Scientist: The target is a bacterial sulfotransferase domain protein.

Target sequence: MKPRLLHPLMGSDVGTLVRVLARNGFVPIAQLPHVSLAMATAVLRSPFTLLERAIVAGRGSDMPPPVFIIGHWRSGTTFLYNFLSRSPEFAYVSPLATGLPWDFLTLASLLRPFLEKLLPSGRYIDRVKVQPDSPQEDEIALANMQTVSFYHGLYFPKHFRAQFNAGIFFEGCSPEAIETWQQVATLFFRKLYLQTGKRPLIKNPVYTARVAMLRSLFPGAKFVHIYRNPYVVFQSMRNFYRALFVQLALQPYGDVDIDEVVVQTYPRMLDALYSDVADLSPNEFIELRFEDFERDPLSHVEKIYAALAIGDFAAERSHFQTYLDAQETYRKNHYRFADEDNALVRQHWGRYCERWGYQPPGES

Starting minibinder: MSLKEKFPRLIFKLPLVRYYHYIRFLGAFMSDDFSFADYASSSDSDDEDDFSYEEYAEMFENFLEKQLKALL

Here is the predicted structure of the unmutated complex.
């Protein structure tokens, strides 16, 4: 097996990397190249990191309140984000911002001309469409800027449940850790605004459990929730975690009960969501069924714009139409719906199946 | 080969440039609309959703290498 040197922690600053490693302990010898390279790049970037912190300090307080796309993982949040990000009025999270969250304003000026000229644009390679500037989640970026992220549980699965619950629900987090997360997230969104002059458009499934906090941090923030067939979400989450541990883990993960994590996290996130949105007005929060959105994306984007008052849909329609026309080759995953899996979904997620009107699949 | 032709290829060997592409491709690999079946190149559909963790790792490394080759 080839040694793998690349890991998302390479975008961390020195202080965060040290704190994350100290909190999560054991790194097998086979993984030391990842850690060594991450530390080396953090040290070498330190002049840029310090400079950028100084340049942006106290700036961007005029940032418009973000629009947040939320929903449990695998519920269509990426599909929705890709559509809304076609608007010229929104700042989405770029791969550069995701990968170098401390340094993307200064290093972007130096690196972007090289990276843009060298990248192929908008073509398929081995059935995967490669885009130079695809919208990304902020979570990988924030995991490199402070110590509270569910990605740290994926990187260090020895204490997976504790790290995962801390990263989603702030469980066991000190008030100082929570405040640091709030300051860092605010800084990151302000940097997106400073870079573009545009309203931040942020997609993050973790924020499904954080609506009340985000509304308090950003008065006037807007929330779009998308949900999907829970029986499909369950199957997709198992594949999702399989891929994530293989790519990201710096510790053994054979003891992680993936089904237990999936089963228990889902209702806890959605209970938090519906508690948080119970007193929001229709101009703060809108909810979509993925299957309806997929069938008629433009009408749903129009509904989002009208309900949340986030722009002029008629003026921006052509951007969404152009994107929609390019998506005619979309292909869905195929899932098996074993009776045992369906029983777990009915037992633990049944109230959301009922709430949204989903029936068990007819397959065994 | 001239320096002009060598310089773009040498840039792709830099750790930070490779990291940038890693992040791009990781994001695409992890998206809601990424099809594991399409990428696995399996012979029949019956086995497409039963990949081992080792197969997922090899799929991603092969995907990354192919994307980097396409840039050159």
């Amino acid at each position: 097996m080839k040694p793998r040197l690349l890991h998302p922690l390479m975008g961390s600053d020195v202080g965060t990397l040290v704190r994350v490693l100290a909190r999560n302990g054991f790194v097998p010898i086979a993984q030391l190249p990842h850690v060594s390279l991450a530390m080396a790049t953090a040290v070498l970037r330190s002049p840029f990191t310090l400079l950028e912190r100084a340049i942006v300090a106290g700036r961007g307080s005029d940032m418009p309140p973000p629009v947040f796309i939320i929903g449990h993982w695998r519920s269509g949040t990426t599909f929705l984000y890709n559509f809304l990000s076609r608007s010229p009025e929104f700042a989405y999270v770029s791969p550069l911002a995701t990968g170098l969250p401390w340094d993307f304003l200064t290093l972007a000026s130096l690196l972007r001309p090289f990276l843009e000229k060298l990248l192929p644009s908008g073509r398929y390679i081995d059935r995967v469409k490669v885009q130079p500037d695809s919208p990304q989640e902020d979570e990988i970026a924030l995991a490199n800027m402070q110590t509270v992220s569910f990605y740290h549980g994926l990187y260090f699965p020895k204490h997976f449940r504790a790290q995962f619950n801390a990263g989603i629900f702030f469980e066991g987090c000190s008030p100082e850790a929570i405040e640091t997360w709030q300051q860092v997230a605010t800084l990151f969104f302000r940097k997106l605004y400073l870079q573009t002059g545009k309203r931040p458009l942020i997609k993050n499934p973790v924020y499904t459990a954080r609506v009340a906090m985000l509304r308090s941090l950003f008065p006037g923030a807007k929330f779009v929730h998308i949900y999907r067939n829970p029986y499909v979400v369950f199957q997709s989450m198992r594949n999702f975690y399989r891929a994530l541990f293989v790519q990201l883990a710096l510790q053994p993960y054979g003891d992680v009960d993936i089904d237990e994590v999936v089963v228990q996290t889902y209702p806890r996130m959605l209970d938090a969501l519906y508690s948080d949105v119970a007193d929001l007005s229709p101009n703060e929060f809108i909810e979509l069924r993925f299957e309806d959105f997929e069938r008629d994306p433009l009408s749903h984007v129009e509904k989002i714009y009208a309900a949340l008052a986030i722009g002029d849909f008629a003026a921006e329609r052509s951007h969404f139409q152009t994107y929609l026309d390019a998506q005619e080759t979309y292909r869905k995953n195929h899932y098996r719906f074993a009776d045992e899996d369906n029983a777990l979904v009915r037992q633990h997620w049944g109230r959301y199946c009922e709430r949204w009107g989903y029936q068990p699949p007819g397959e065994s | 080969m001239s320096l002009k032709e060598k310089f773009p290829r040498l840039i792709f060997k830099l750790p930070l440039v490779r990291y940038y592409h890693y992040i791009r491709f990781l994001g695409a690999f992890m998206s809601d609309d990424f099809s594991f079946a399409d990428y696995a190149s399996s012979s029949d559909s019956d086995d497409e959703d039963d990949f081992s963790y080792e197969e997922y790792a090899e799929m991603f490394e092969n995907f990354l290498e192919k994307q980097l080759k396409a840039l050159l």

All structures, and every gain, loss or lack of change, are computed rather than measured.

What does the binder substitution D49P do?

Colleague: In its loop, D49 only grazes target N239, R242, Y335 and R336. Proline is predicted to be harmless, though no help, so the starting design remains the parent. P49 just brushes target N239, suggesting that the aspartate contributes little in this pose.

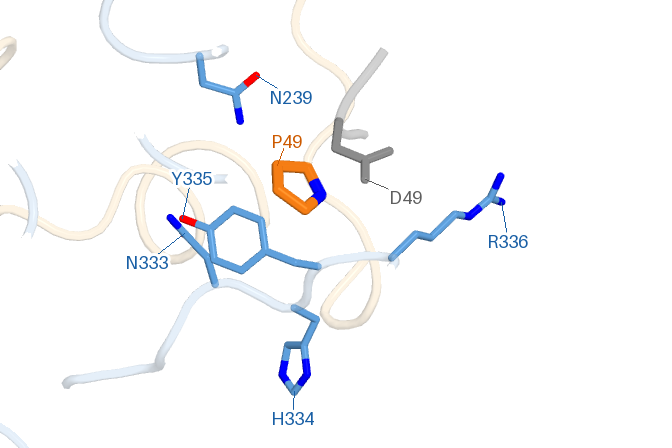
D49P beside target N239, Y335 and R336, with the old side chain gray, the new one orange and target residues blue. Dashes in these pictures mark polar contacts in a single prediction; the text goes by what most predictions agree on, which may be fewer bonds.

Scientist: And Y53E, in helix 3?

Colleague: The tyrosine rests against target R242, V246 and Y253. This candidate is predicted to bind better and becomes the parent. Glutamate keeps the V246 contact and hydrogen-bonds to Y253, which may explain the gain. However, the pose also shifts, with binder L26 reaching target P8 and Q247, so the cause may not be local.

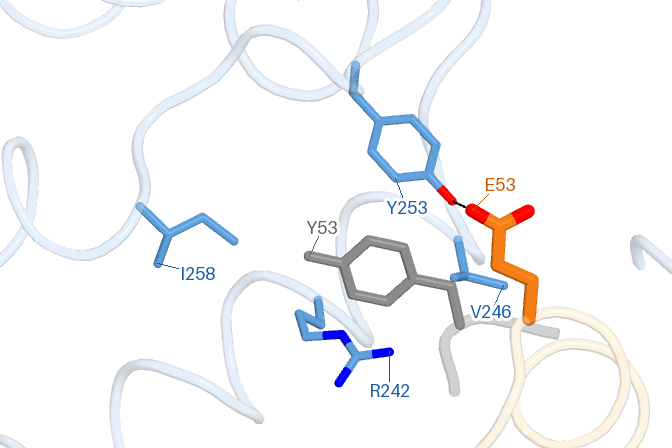
Y53E with target R242, V246 and Y253.

Scientist: What about reversing a charge in that helix with K69E?

Colleague: K69 has no steady partner on the target in this parent. Predicted binding stays about level, and lysine is kept. Glutamate finds no partner either, probably why the charge matters little.

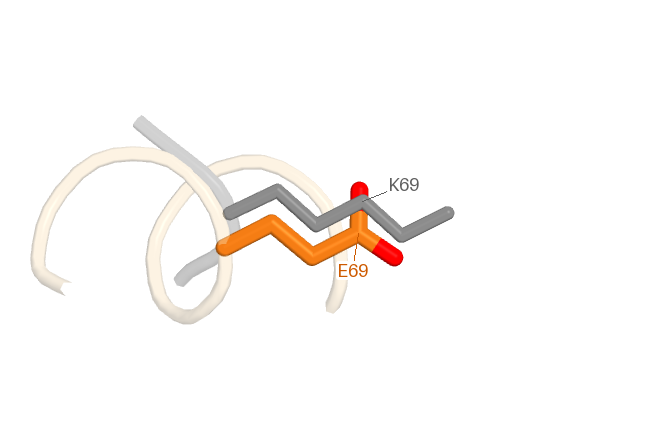
K69E, with no target residue near enough to draw.

Scientist: How does D32L fare?

Colleague: This loop aspartate lies against target R74 and G76 and hydrogen-bonds to the backbone of S75, G76, T78 and F79. The modelled interaction gets far weaker, so D32 stays. The candidate cannot be placed reliably on the target. A carboxylate suits a cluster of backbone amides, and leucine presumably fails because its side chain cannot accept their hydrogen bonds.

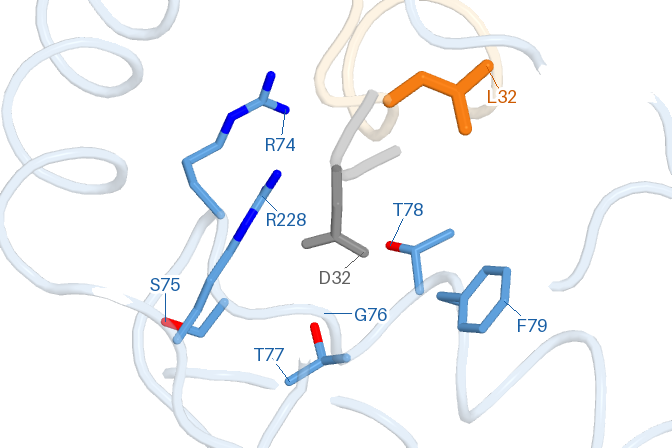
D32L overlaid on the parent's pose, with target R74 through F79 and R228.

Scientist: What happens with F29I, in helix 2?

Colleague: F29 touches target A243, L244 and Q247, while its backbone hydrogen-bonds to target R74. Isoleucine is predicted to improve binding and is carried forward. It retains that bond and sits against target F240 and L244, perhaps fitting this hydrophobic patch better than a ring. Elsewhere, binder I11, F12 and L16 gain contacts with target F114, L118 and L115, respectively.

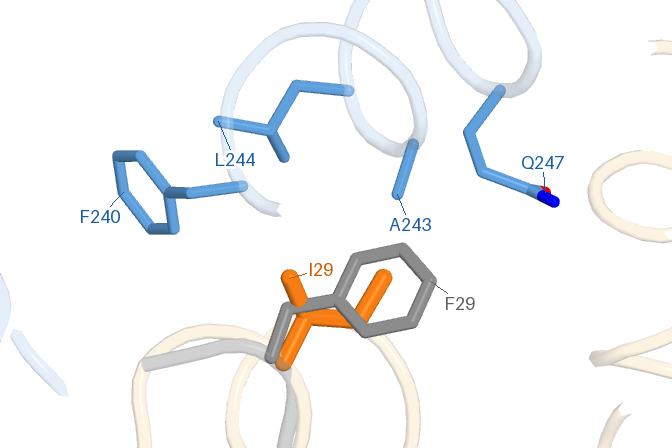
F29I among target F240, A243, L244 and Q247.

Scientist: And P15I, earlier in that helix?

Colleague: P15 makes only glancing contact with target L6. The candidate is expected to be a weaker binder and is dropped. Isoleucine has no lasting target contact, while binder I11 loses target F114 and L118, and binder Y20 loses target L96. Proline's rigidity may help position those binder residues.

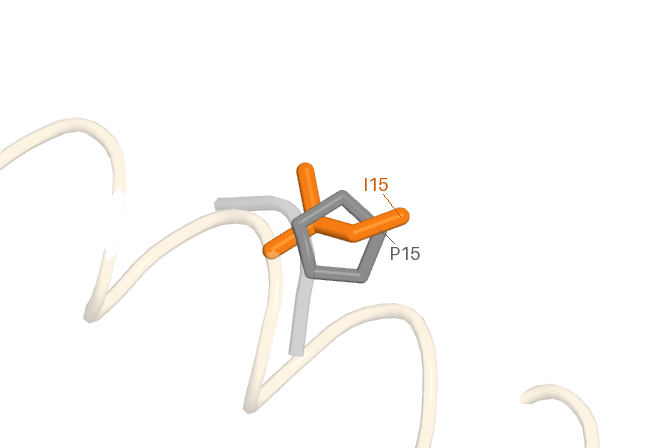
P15I, with no target residue close enough to show.

Scientist: Does moving a side-chain branch with L16I matter?

Colleague: L16, in helix 2, leans on target L111 and L115. The substitution is predicted to be neutral, so leucine remains. Isoleucine touches only L111, apparently enough hydrophobic contact here.

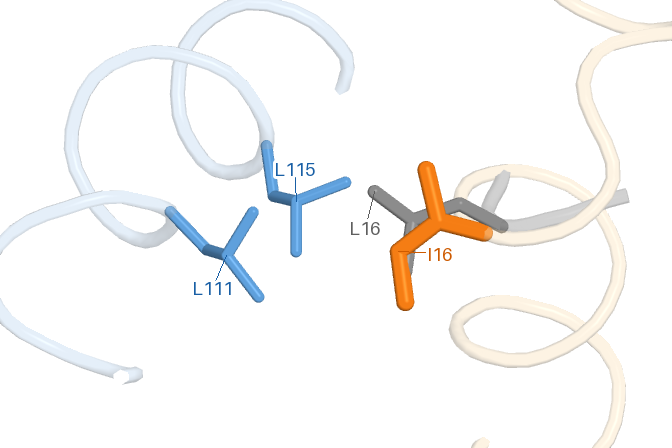
L16I next to target L111 and L115.

Scientist: What about removing a hydroxyl with Y22F?

Colleague: Also in helix 2, Y22 lies against target L6 and P8 and hydrogen-bonds to target R4 and the Q247 backbone. Modelled binding hardly changes, and the parent stands. Phenylalanine loses the hydrogen bonds but preserves the ring contacts, so the hydroxyl seems dispensable.

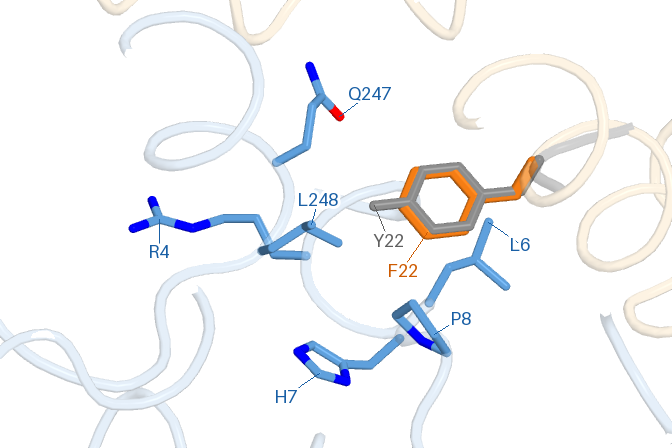
Y22F with target R4, L6, P8 and Q247.

Scientist: And adding bulk to helix 3 with A57W?

Colleague: Alanine touches target M1. Tryptophan is predicted to be harmless but no better, and is not adopted. It adds contacts with target R4 and V246 and hydrogen bonds to target K2 and R4. Meanwhile, binder K66 loses its salt bridge to target D126, and binder K69 loses target R123 and I125, possibly cancelling the gains.

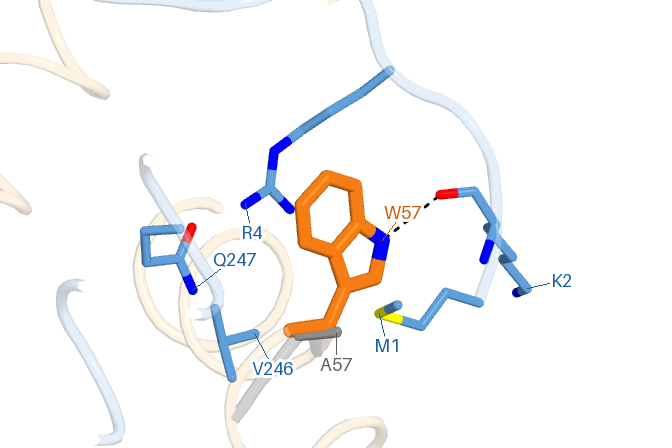
A57W near target M1, K2, R4 and V246.

Scientist: What does D38S do?

Colleague: This loop aspartate contacts target V128 and forms a salt bridge with target R331. Binding is expected to be similar, so the parent is unchanged. Serine holds neither partner, but binder D33 gains a salt bridge to target R228, which may compensate.

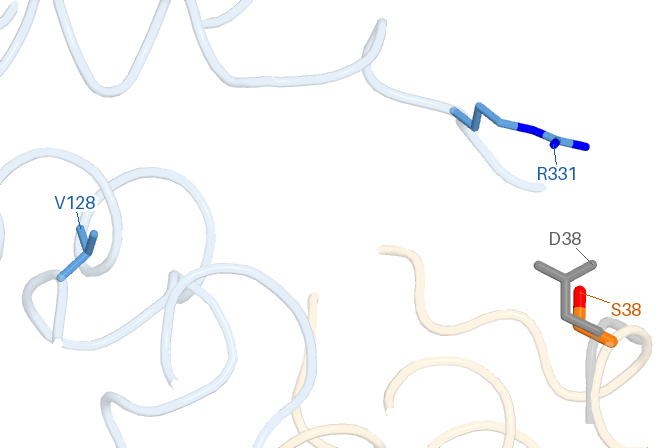
D38S with target V128 and R331.

Scientist: Back at binder position 22, how about Y22E?

Colleague: The parent still has its ring against target L6 and P8, with hydrogen bonds to R4 and Q247. Glutamate is predicted to impair binding severely and is rejected. It forms a salt bridge with target R4 but gives up the ring's contacts, and binder I11, F12 and V17 lose contacts around target F114 and L118. Since phenylalanine is tolerated, the position probably needs a ring's nonpolar surface.

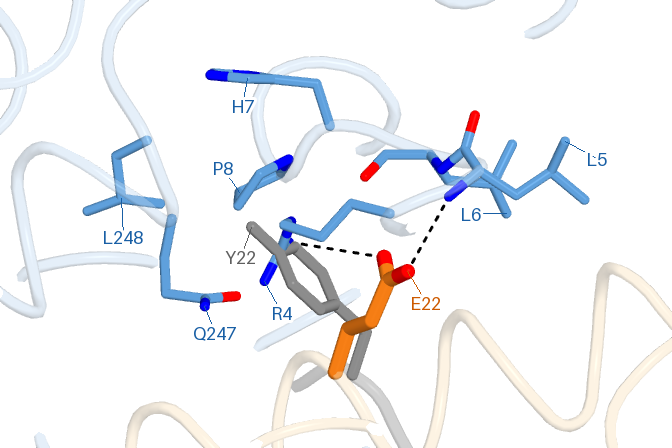
Y22E beside target R4, L6, P8 and Q247.

Scientist: What about P8L, in the binder's first helix?

Colleague: That proline makes no consistent target contact. Leucine is predicted to be helpful, giving a new parent. It only skims target L118, which hardly explains the gain. The effect may be indirect: binder Y20 gains a hydrogen bond to target D133, and binder D49 a salt bridge to target R336.

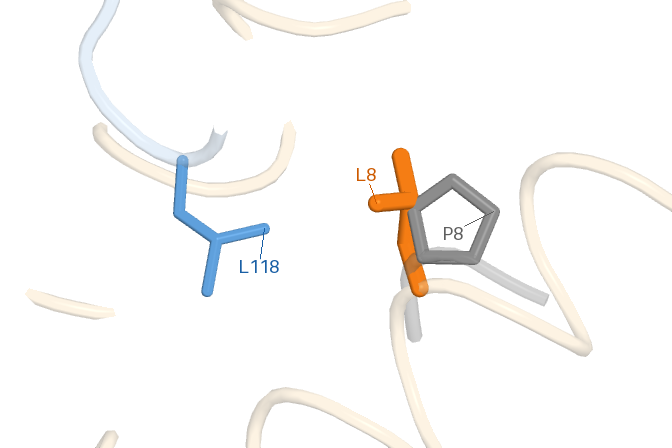
P8L near target L118.

Scientist: And removing a loop charge with D33N?

Colleague: D33 lightly brushes target Y330 and N333. This candidate is predicted to bind worse, so aspartate stays. Asparagine settles against Y330, but hydrogen bonds from binder Y20 to target D133 and binder Y22 to target Q247 disappear. The charge may help position the loop, though the local contacts leave the cause unclear.

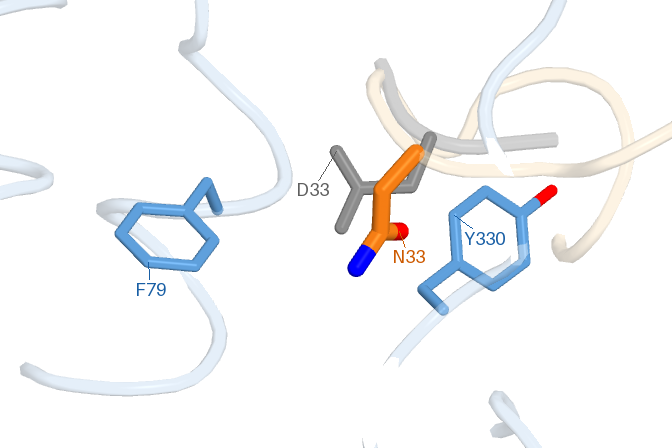
D33N with target F79 and Y330.

Scientist: How does F12M compare?

Colleague: F12, in helix 1, rests on target L118. The modelled interaction is about as strong, and phenylalanine is retained. Methionine makes no steady target contact, suggesting that this ring is not essential.

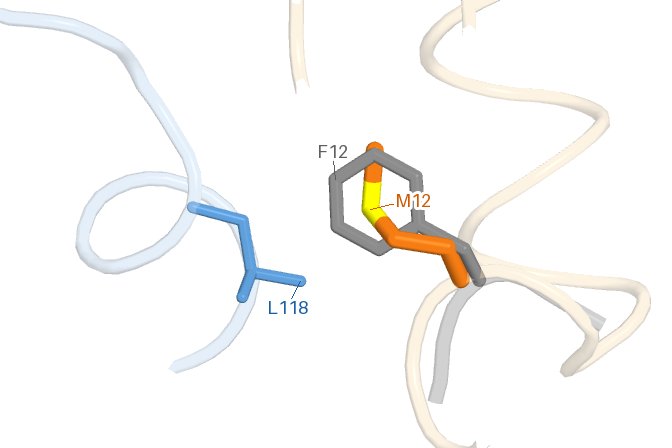
F12M beside target L118.

Scientist: What about a larger ring in helix 2, with Y19W?

Colleague: Y19 touches target M10 and G99 and hydrogen-bonds to the backbone of G11 and G99. Tryptophan is predicted to make little difference, so tyrosine stays. The new ring meets M10 and G99 without those bonds, so aromatic contact may be sufficient.

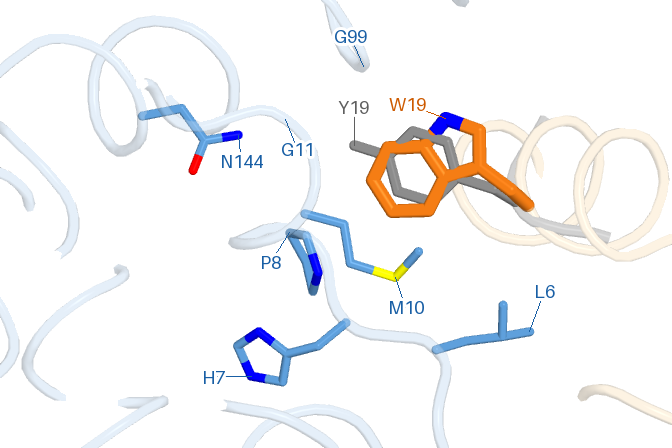
Y19W among target M10, G11 and G99.

Scientist: Which design is best overall?

Colleague: The one carrying P8L/F29I/Y53E, which is predicted to bind far better than the start and has a confidently modelled interface.

Its sequence: MSLKEKFLRLIFKLPLVRYYHYIRFLGAIMSDDFSFADYASSSDSDDEDDFSEEEYAEMFENFLEKQLKALL

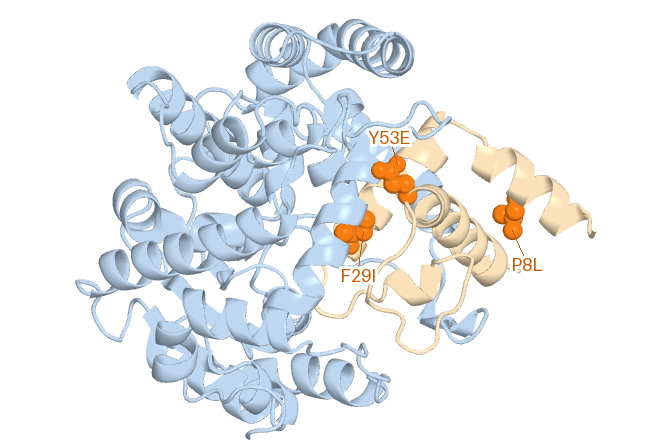
The final complex, with the target pale blue, the binder pale orange and the P8L/F29I/Y53E side chains as orange spheres.

Scientist: So what does this target want from a binder?

Colleague: The predictions favor an aspartate at binder position 32, bonding to the target backbone from S75 to F79, and an aromatic ring at 22, beside target L6. Helix 2 supplies much of the hydrophobic face: leucine or isoleucine at 16 against target L111, tyrosine or tryptophan at 19 against target M10 and G99, and isoleucine rather than phenylalanine at 29 against target L244. They also favor glutamate at binder position 53, near target Y253, and leucine at binder position 8.

The substitutions to avoid are above all D32L and Y22E, then P15I and D33N, which are predicted to be harmful even though the original residues scarcely meet the target. Binder positions 12, 38, 49, 57 and 69 tolerate the substitutions tried, and as A57W shows, extra local contacts need not improve predicted binding.